# Mutating a nanobody against ribosomal protein L23

The nanobody in this study covered a mostly helical surface of the 50S ribosomal protein L23 from Succinivibrio. The site drew on helices from the beginning, middle and end of the chain, along with short stretches of strand and loop.

Target sequence: MMSQARLFDVLRAPVVSEKSTAANEKNVIVLKVAKDATKDEIKAAVKAVFNIDALAVRTLNFQGKVRRTARGFGKRSDWKKAYITVPENSLAEIEQAAQGNKESN

Starting nanobody sequence: EVQLQASGGGLVQPGGSLRLSCAASGIFVSRYVWSWYRQAPGKQREVVATINLFGNPYYQDSVEGRFTISRDMAKNTVYLQMNSLKPEDTAVYFCNAKLYIPEYRDYWGQGTQVTVSS

Co-folded model of the target and the binder:
Amino acid sequence: MMSQARLFDVLRAPVVSEKSTAANEKNVIVLKVAKDATKDEIKAAVKAVFNIDALAVRTLNFQGKVRRTARGFGKRSDWKKAYITVPENSLAEIEQAAQGNKESN
Amino acid sequence: EVQLQASGGGLVQPGGSLRLSCAASGIFVSRYVWSWYRQAPGKQREVVATINLFGNPYYQDSVEGRFTISRDMAKNTVYLQMNSLKPEDTAVYFCNAKLYIPEYRDYWGQGTQVTVSS
């Protein structure tokens, strides 16, 4: 059973690219997530962090690149990208919540 | 400039209590997701408690019922009330503020040592 606090280690940095920007316009949030995160964990994390009920989660696994390092050859960690479909205007609501009391109700 | 000042650590006996504080400047507490992490020597840093943008708390199973995360908007400070402390709670504790949207921000405070002596 996943710890409730673990939910806040599931979501990592956003993926910023032309593709992720286009996805945001279609109500899809693109984030890096923990390599071992499940779709159910990602949905739960999105609810916990943003108070949003994700409509769908798609994931894509990426293999870490082989790099020359000071210690010889090394492979960077594999990572997972999540495409999270959210209800319309969810991104605007997140931004407003993050700004605190800027908008009156 | 954003600064997070963590304090309140110390030496305490098993069963004792401590309250950690994370005073924020340069950001408003209400605009970020706040977490307390801890790291014992030789172990990985782990999340202990989180409070989301809406004030809902979340806890690691090993501390639920003993620890309480809270926010004070007037003092712009995040707290971790730690009760019924155990030797396994001994660690350096860090506060963390994250913002994911519209722009990613990830701020960390300096660690504060908590030692629970058996």
């Amino acid at each position: 059973m996943m710890s409730q606090a673990r939910l806040f280690d599931v979501l990592r940095a956003p993926v910023v690219s032309e593709k992720s920007t286009a996805a945001n316009e279609k109500n899809v949030i693109v984030l890096k997530v923990a390599k071992d995160a499940t779709k159910d964990e990602i949905k739960a994390a999105v609810k916990a962090v943003f108070n949003i009920d994700a409509l769908a989660v798609r994931t894509l696994n990426f293999q870490g690149k082989v790099r020359r390092t000071a210690r010889g050859f090394g492979k960077r960690s594999d990572w997972k990208k999540a495409y999270i479909t959210v209800p319309e205007n969810s991104l605007a609501e997140i931004e407003q919540a993050a700004q605190g009391n800027k908008e009156s109700n | 400039e954003v600064q997070l000042q963590a304090s309140g650590g110390g030496l305490v006996q098993p069963g004792g209590s401590l309250r950690l504080s994370c005073a924020a400047s340069g950001i408003f507490v209400s605009r970020y997701v706040w977490s307390w992490y801890r790291q014992a020597p030789g172990k990985q840093r782990e999340v202990v408690a989180t409070i989301n943008l809406f004030g809902n708390p979340y806890y690691q199973d090993s501390v639920e019922g003993r620890f309480t995360i809270s926010r004070d908007m007037a003092k712009n400070t995040v707290y971790l009330q730690m009760n019924s402390l155990k030797p396994e709670d001994t660690a350096v504790y860090f506060c963390n503020a994250k913002l994911y949207i519209p722009e990613y921000r990830d701020y960390w405070g300096q660690g504060t040592q908590v030692t629970v002596s058996s």

Every structure and binding outcome here was computed rather than measured. Residues are numbered sequentially along each chain, without an antibody numbering scheme. Each trial mutated the best design so far, called the parent, and was compared with it.

Trial 1. The F54G and Y58L variant was predicted to keep roughly the affinity of the parent. Both mutations removed aromatic rings from CDR2, but neither design could be placed reliably on the target, so there were no contacts to compare. The starting design remained the parent.

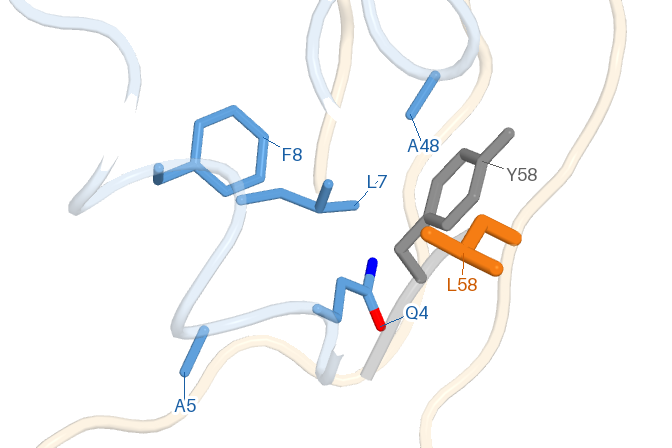
Y58L near target Gln4, Leu7, Phe8 and Ala48, with the old side chain gray, the new one orange and target residues blue. The close-ups each come from a single predicted structure, whose polar contacts are dashed; some don't hold up in repeat predictions, and the text doesn't count them.

Trial 2. I101L was evaluated for its effect on binding, and the prediction was favorable. The nanobody now took a defined position, with Leu101 of CDR3 against target Ile29 and Phe50. Leucine branches farther from the backbone than isoleucine, which may have suited this hydrophobic patch. The mutation was carried forward.

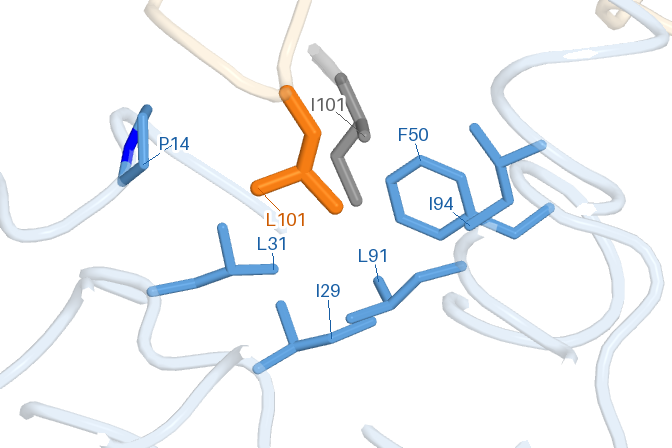
I101L among target Pro14, Ile29, Leu31, Phe50 and Ile94.

Trial 3. F54Y with Y58F seemed to hurt modelled binding. In CDR2, Tyr54 kept the old ring's contacts with target Phe50, Asn51 and Ala97, while Phe58 stayed on target Phe8 and Ala48 but left Gln4. Binder Leu101 also lost target Phe50. The reduced packing may explain the decline, and the pair was dropped.

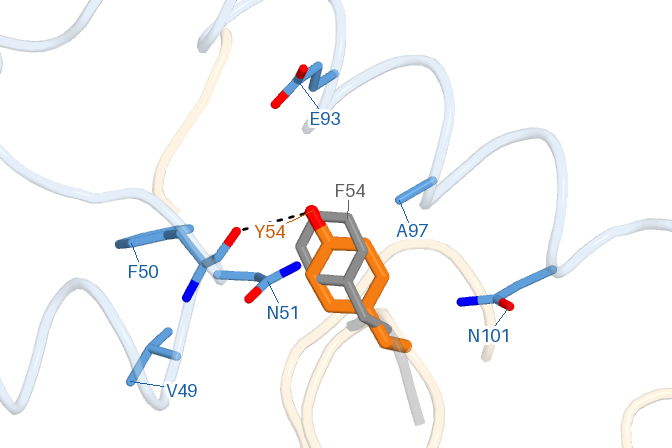
F54Y beside target Phe50, Asn51, Glu93 and Ala97.

Trial 4. The variant with F28L, S30G, T50I and Y100L was expected to lose affinity. In the parent, Ser30 hydrogen-bonded to the backbone of target Ala98, Thr50 lay on target Phe8, and Tyr100 covered target Leu11, Val49 and Phe50. Binder Phe28 had no steady partner. The variant could not be placed reliably and was discarded, with no single mutation identifiable as the cause.

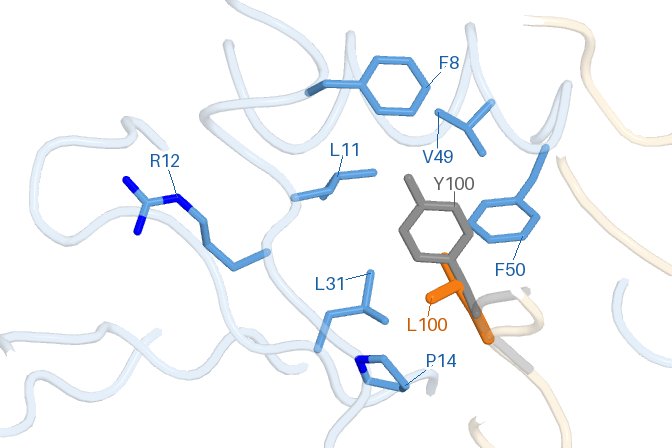
Y100L near target Phe8, Leu11, Val49 and Phe50.

Trial 5. L53I, F54Y, Y58F and Y104F were evaluated together, and the computed effect was favorable. Ile53 settled against target Ile94 and Ala97, which leucine had only grazed. Tyr54 used its hydroxyl-bearing side chain to keep the old packing, and it gained a hydrogen bond to the backbone of target Phe50. Phe58 added target Leu7, and ring 104 in CDR3 moved from target Ala13 and Pro14 to Arg12 and Ala13. Binder Arg31 also gained a salt bridge with target Glu95. Since F54Y and Y58F had fared worse as a pair, L53I, Y104F or both apparently tipped the balance. All four were kept.

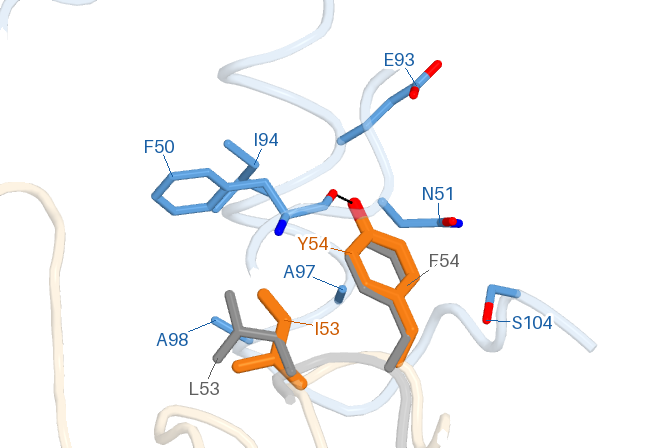
F54Y and L53I near target Phe50, Asn51, Ile94 and Ala97.

Trial 6. I53L with Y54R appeared to weaken predicted binding. Leu53 again only brushed the target. Arg54 retained target Asn51 but gave up Phe50, Ala97 and the backbone hydrogen bond, suggesting that a flexible, charged chain filled this spot less well than a ring. The parent stayed.

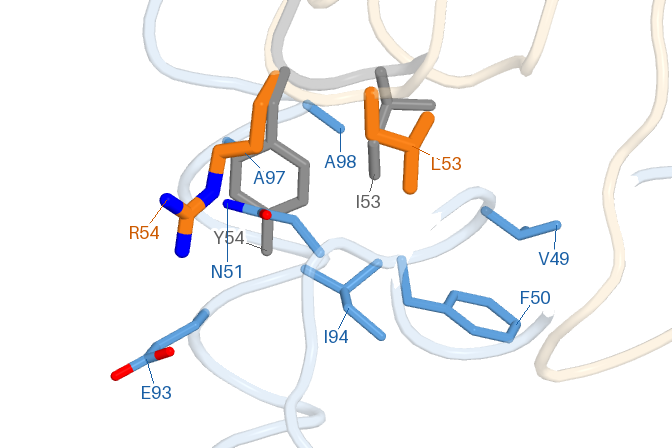
Y54R and I53L near target Phe50, Asn51, Ile94 and Ala97.

Trial 7. The R31F and P102V variant was predicted to lose a great deal of affinity. Arg31 of CDR1 had paired with target Glu95 and rested on Ala98, whereas Pro102 of CDR3 scarcely reached target Pro14. Phenylalanine cannot form that salt bridge, a plausible cost, although the variant gave no dependable pose to check. It was rejected.

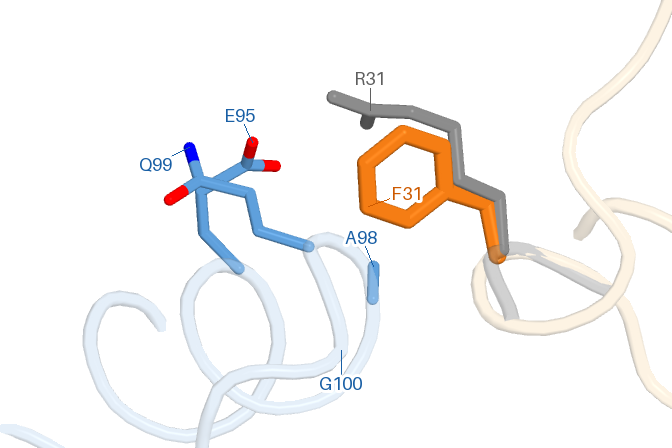
R31F laid onto the parent's pose, near target Glu95, Ala98 and Gln99.

Trial 8. R31N was evaluated alone, and the prediction was unfavorable. The shorter, neutral Asn31 lost the salt bridge and only skimmed target Ala97 and Asn101. Binder Ser30 and Tyr54 also lost their hydrogen bonds to the target backbone, so arginine may have steadied contacts beyond its own. Arg31 stayed.

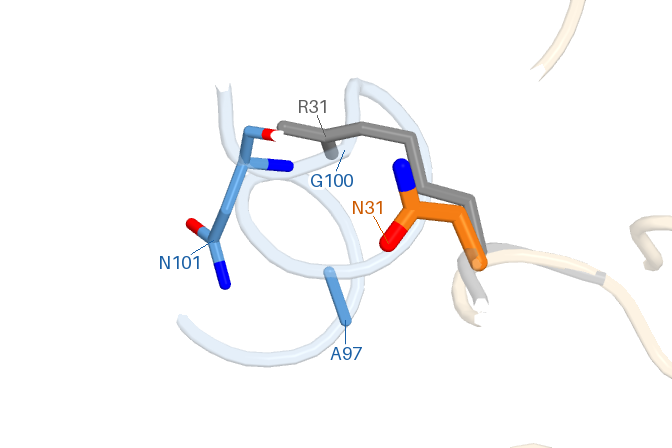
R31N near target Ala97, Gly100 and Asn101, with the parent laid onto the new pose.

Trial 9. R31L, Y54W and F58V seemed to hurt modelled binding severely. Together they removed the charge facing target Glu95, enlarged the ring beside target Phe50 and shrank the side chain on target Leu7, Phe8 and Ala48. Any of these could have contributed. No reliable pose emerged, and the parent stood.

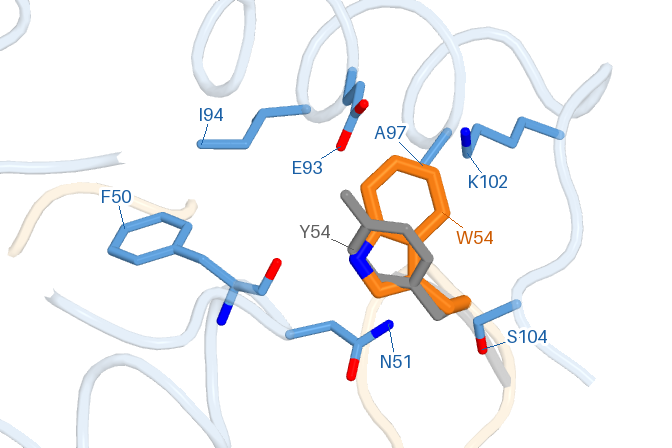
Y54W laid onto the parent's pose, near target Phe50, Asn51 and Ala97.

Trial 10. The S30Y, N52F and Y59Q variant was expected to lose affinity sharply. Binder Ser30 and Asn52 had hydrogen-bonded to the target backbone at Ala98 and Ala48, respectively, while Tyr59 hardly met target Gln4. Bulky rings may not have fitted where small polar groups approached the backbone. The variant lacked a trustworthy pose and was dropped.

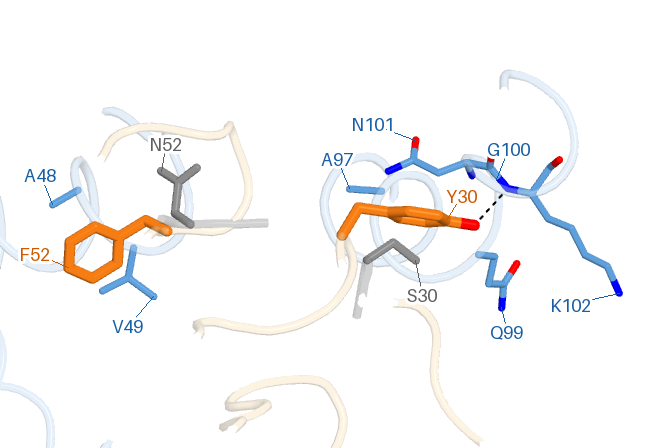
S30Y and N52F near target Ala48, Val49, Gly100 and Asn101.

Trial 11. Y54F and N56K were evaluated, and the predicted effect was neutral. Phe54 lost the hydrogen bond but preserved the packing on target Phe50, Asn51 and Ala97, and binder position 56 stayed peripheral. A new hydrogen bond from binder Asn52 to target Asn51 may have compensated. Neither mutation was kept.

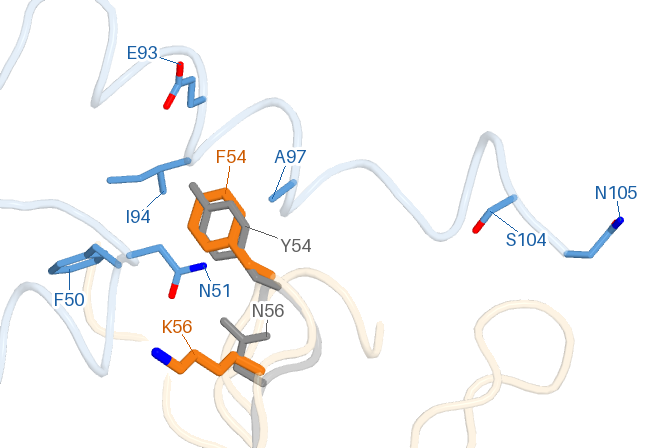
Y54F and N56K near target Phe50, Asn51, Ala97 and Asn105.

Trial 12. L99D with P102V seemed to help computed binding. Direct contacts did not explain this: before and after, CDR3 position 99 had no steady partner and position 102 only grazed target Pro14. The effect may have been indirect, as Tyr54 gained a hydrogen bond to the backbone of target Glu93, Asn56 gained one to target Asn51, and Phe104 reached target Leu11. Meanwhile, binder Arg31 lost its salt bridge and Leu101 left target Pro14 and Ile29. The variant became the parent.

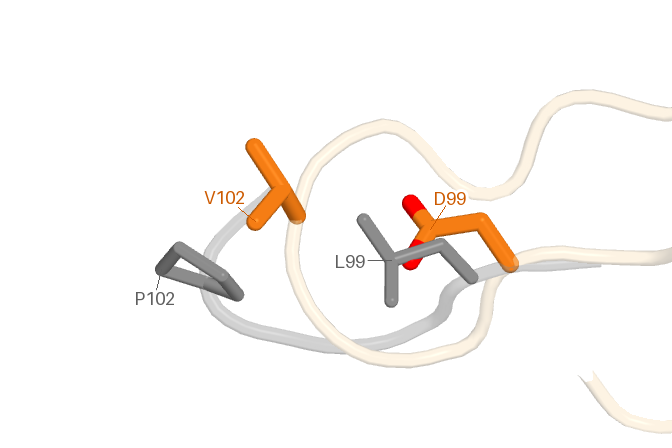
P102V and L99D, with no target residue close enough to be drawn.

Trial 13. The S30Y and I53L variant was predicted to lose affinity. Tyr30 lay against target Ala98, Gln99 and Gly100 but lacked serine's hydrogen bonds to target Ala98 and Asn101. Position 53 traded target Ala97 for Phe50, and Tyr54 lost its bond to the backbone of target Glu93. The new packing apparently did not repay these losses, and the parent stayed.

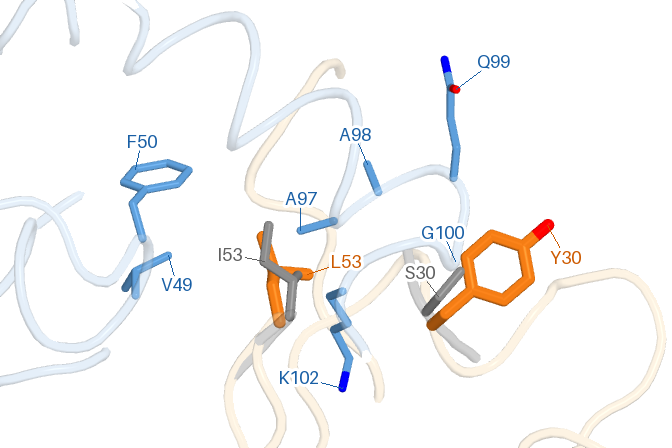
S30Y and I53L near target Phe50, Ala97, Ala98 and Gln99.

Trial 14. Y54W, N56F and F58Q were evaluated, and the prediction was strongly unfavorable. They replaced two hydrogen-bonding CDR2 residues with larger, more hydrophobic ones, and put a polar amide where a ring had covered target Leu7, Phe8 and Ala48. As in trial 9, the pose became uncertain and tryptophan's effect could not be separated from the loss of binder Phe58. The set was discarded.

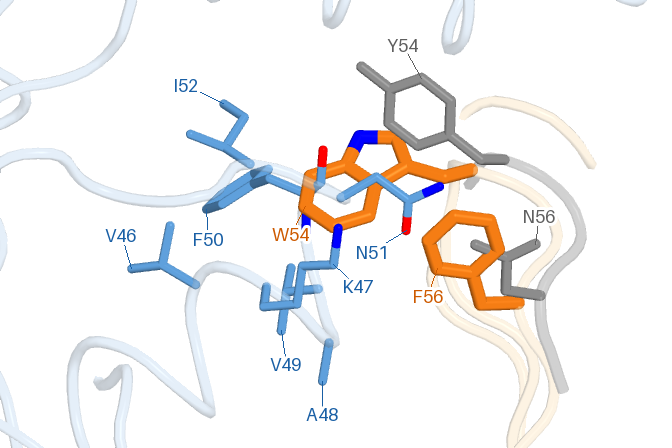
Y54W and N56F laid onto the parent's pose, near target Ala48, Phe50 and Asn51.

Trial 15. R31N, tried on the newer parent, again seemed to hurt predicted binding. This time Arg31 had no salt bridge to lose, only packing on target Ala98. Asn31 made glancing contact with target Asn101 and Lys102, and binder Ser30 and Tyr54 each lost a bond to the target backbone. Arginine's reach therefore probably mattered apart from any charge pairing, and it was retained.

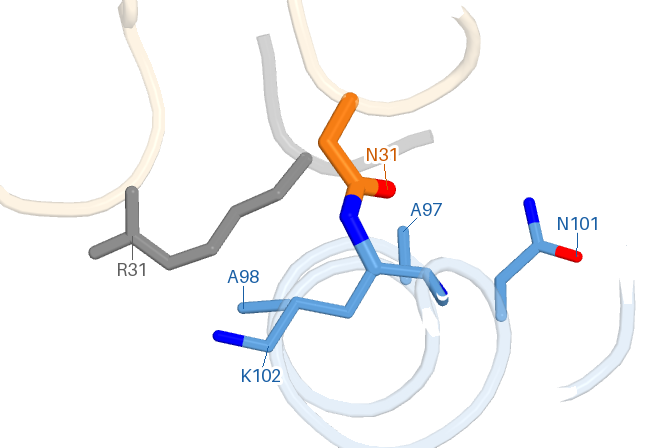
R31N near target Ala97, Ala98, Asn101 and Lys102.

Trial 16. The I53R, E103D and D106S variant was predicted to gain affinity. Arg53 exchanged packing on target Ala97 for a salt bridge with target Glu93. In CDR3, Asp103 just reached target Pro14, and Ser106 made no steady contact. The pose shifted, bringing Phe28 onto target Ser104 and Arg31 onto target Lys102. Tyr54 left target Ala97 and bonded to the side chain of Glu93 instead of its backbone, while Ser30 lost its bond to target Ala98. The new charge pair was a plausible source of the gain, though no variant isolated it. All three were carried forward.

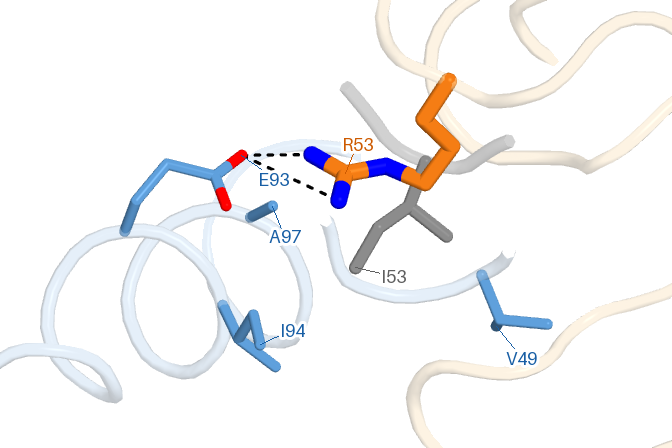
I53R near target Val49, Glu93, Ile94 and Ala97.

Trial 17. Y59F, Y100R, L101P and F104R were evaluated, and the computed effect was strongly unfavorable. Binder Tyr59 was peripheral, but Tyr100 had covered target Val49 and Phe50, Leu101 target Ala97 and Ala98, and Phe104 the target patch around Ala13. Two positive charges and a proline probably suited these largely nonpolar surfaces poorly, especially beside target Arg12. The variant could not be positioned reliably and was rejected.

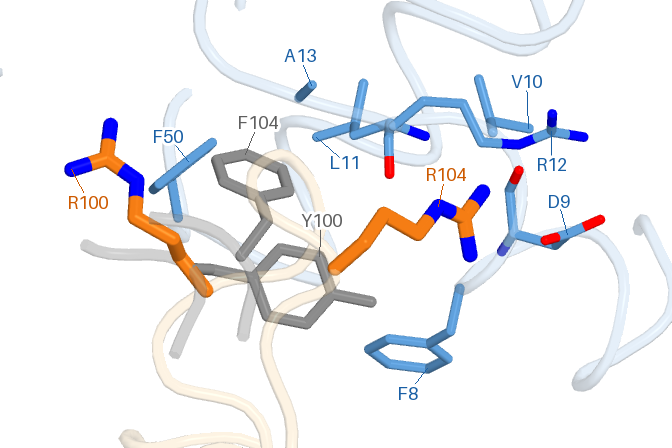
F104R and Y100R laid onto the parent's pose, near target Phe8, Leu11, Arg12 and Phe50.

Trial 18. R31N, K98I and F104Y seemed to hurt modelled binding greatly. Arg31 had rested on target Lys102, Lys98 had grazed target Leu11, and Phe104 had covered target Leu11 through Pro14 and Leu31. R31N had been unfavorable twice, and a hydroxyl at binder position 104 may have been hard to bury, but without a dependable pose the cause remained open. The parent stayed.

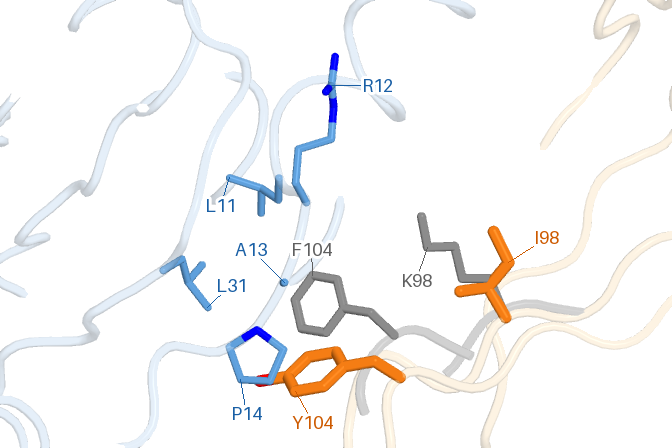
F104Y and K98I laid onto the parent's pose, near target Leu11, Arg12, Pro14 and Leu31.

The best design came from trial 16 and carried L53R, F54Y, Y58F, L99D, I101L, P102V, E103D, Y104F and D106S relative to the start. It was predicted to bind far better than the starting nanobody, and its interface was modelled with confidence.

Final nanobody sequence: EVQLQASGGGLVQPGGSLRLSCAASGIFVSRYVWSWYRQAPGKQREVVATINRYGNPFYQDSVEGRFTISRDMAKNTVYLQMNSLKPEDTAVYFCNAKDYLVDFRSYWGQGTQVTVSS

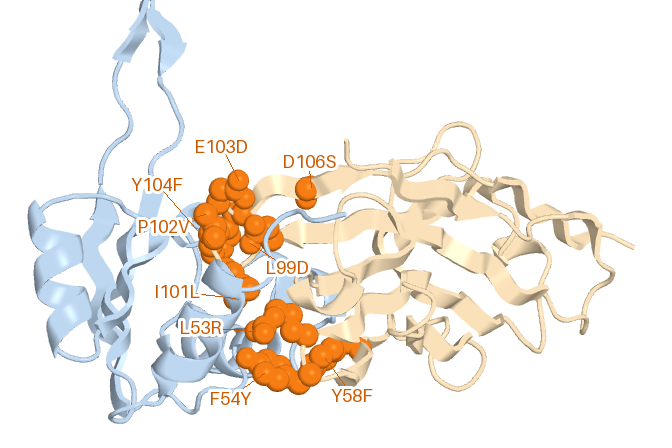
The final complex, with the target pale blue, the binder pale orange and side chains that differ from the start as orange spheres.

The predictions favored a binder that covered the target's nonpolar surface with rings and aliphatic side chains: Phe58 on target Leu7, Phe8 and Ala48, Tyr100 on target Val49 and Phe50, Leu101 on target Ala97 and Ala98, and Phe104 on the target patch from Leu11 to Pro14.

Around this core, they favored polar groups with specific partners. Thr50 hydrogen-bonded to target Gln4, while Asn52, Tyr54 and Tyr100 bonded to the target backbone at Ala48, Phe50 and Phe8, respectively. Arg53 and Tyr54 both engaged target Glu93, and a long arginine at binder position 31 was preferred to asparagine.

The predictions disfavored combinations that put rings at binder positions 30 or 52, tryptophan or arginine at 54, valine or glutamine at 58, or charges and proline at the hydrophobic CDR3 contacts. These warnings came from grouped mutations, and context mattered: F54Y and Y58F lowered predicted affinity as a pair, yet both belonged to the best design.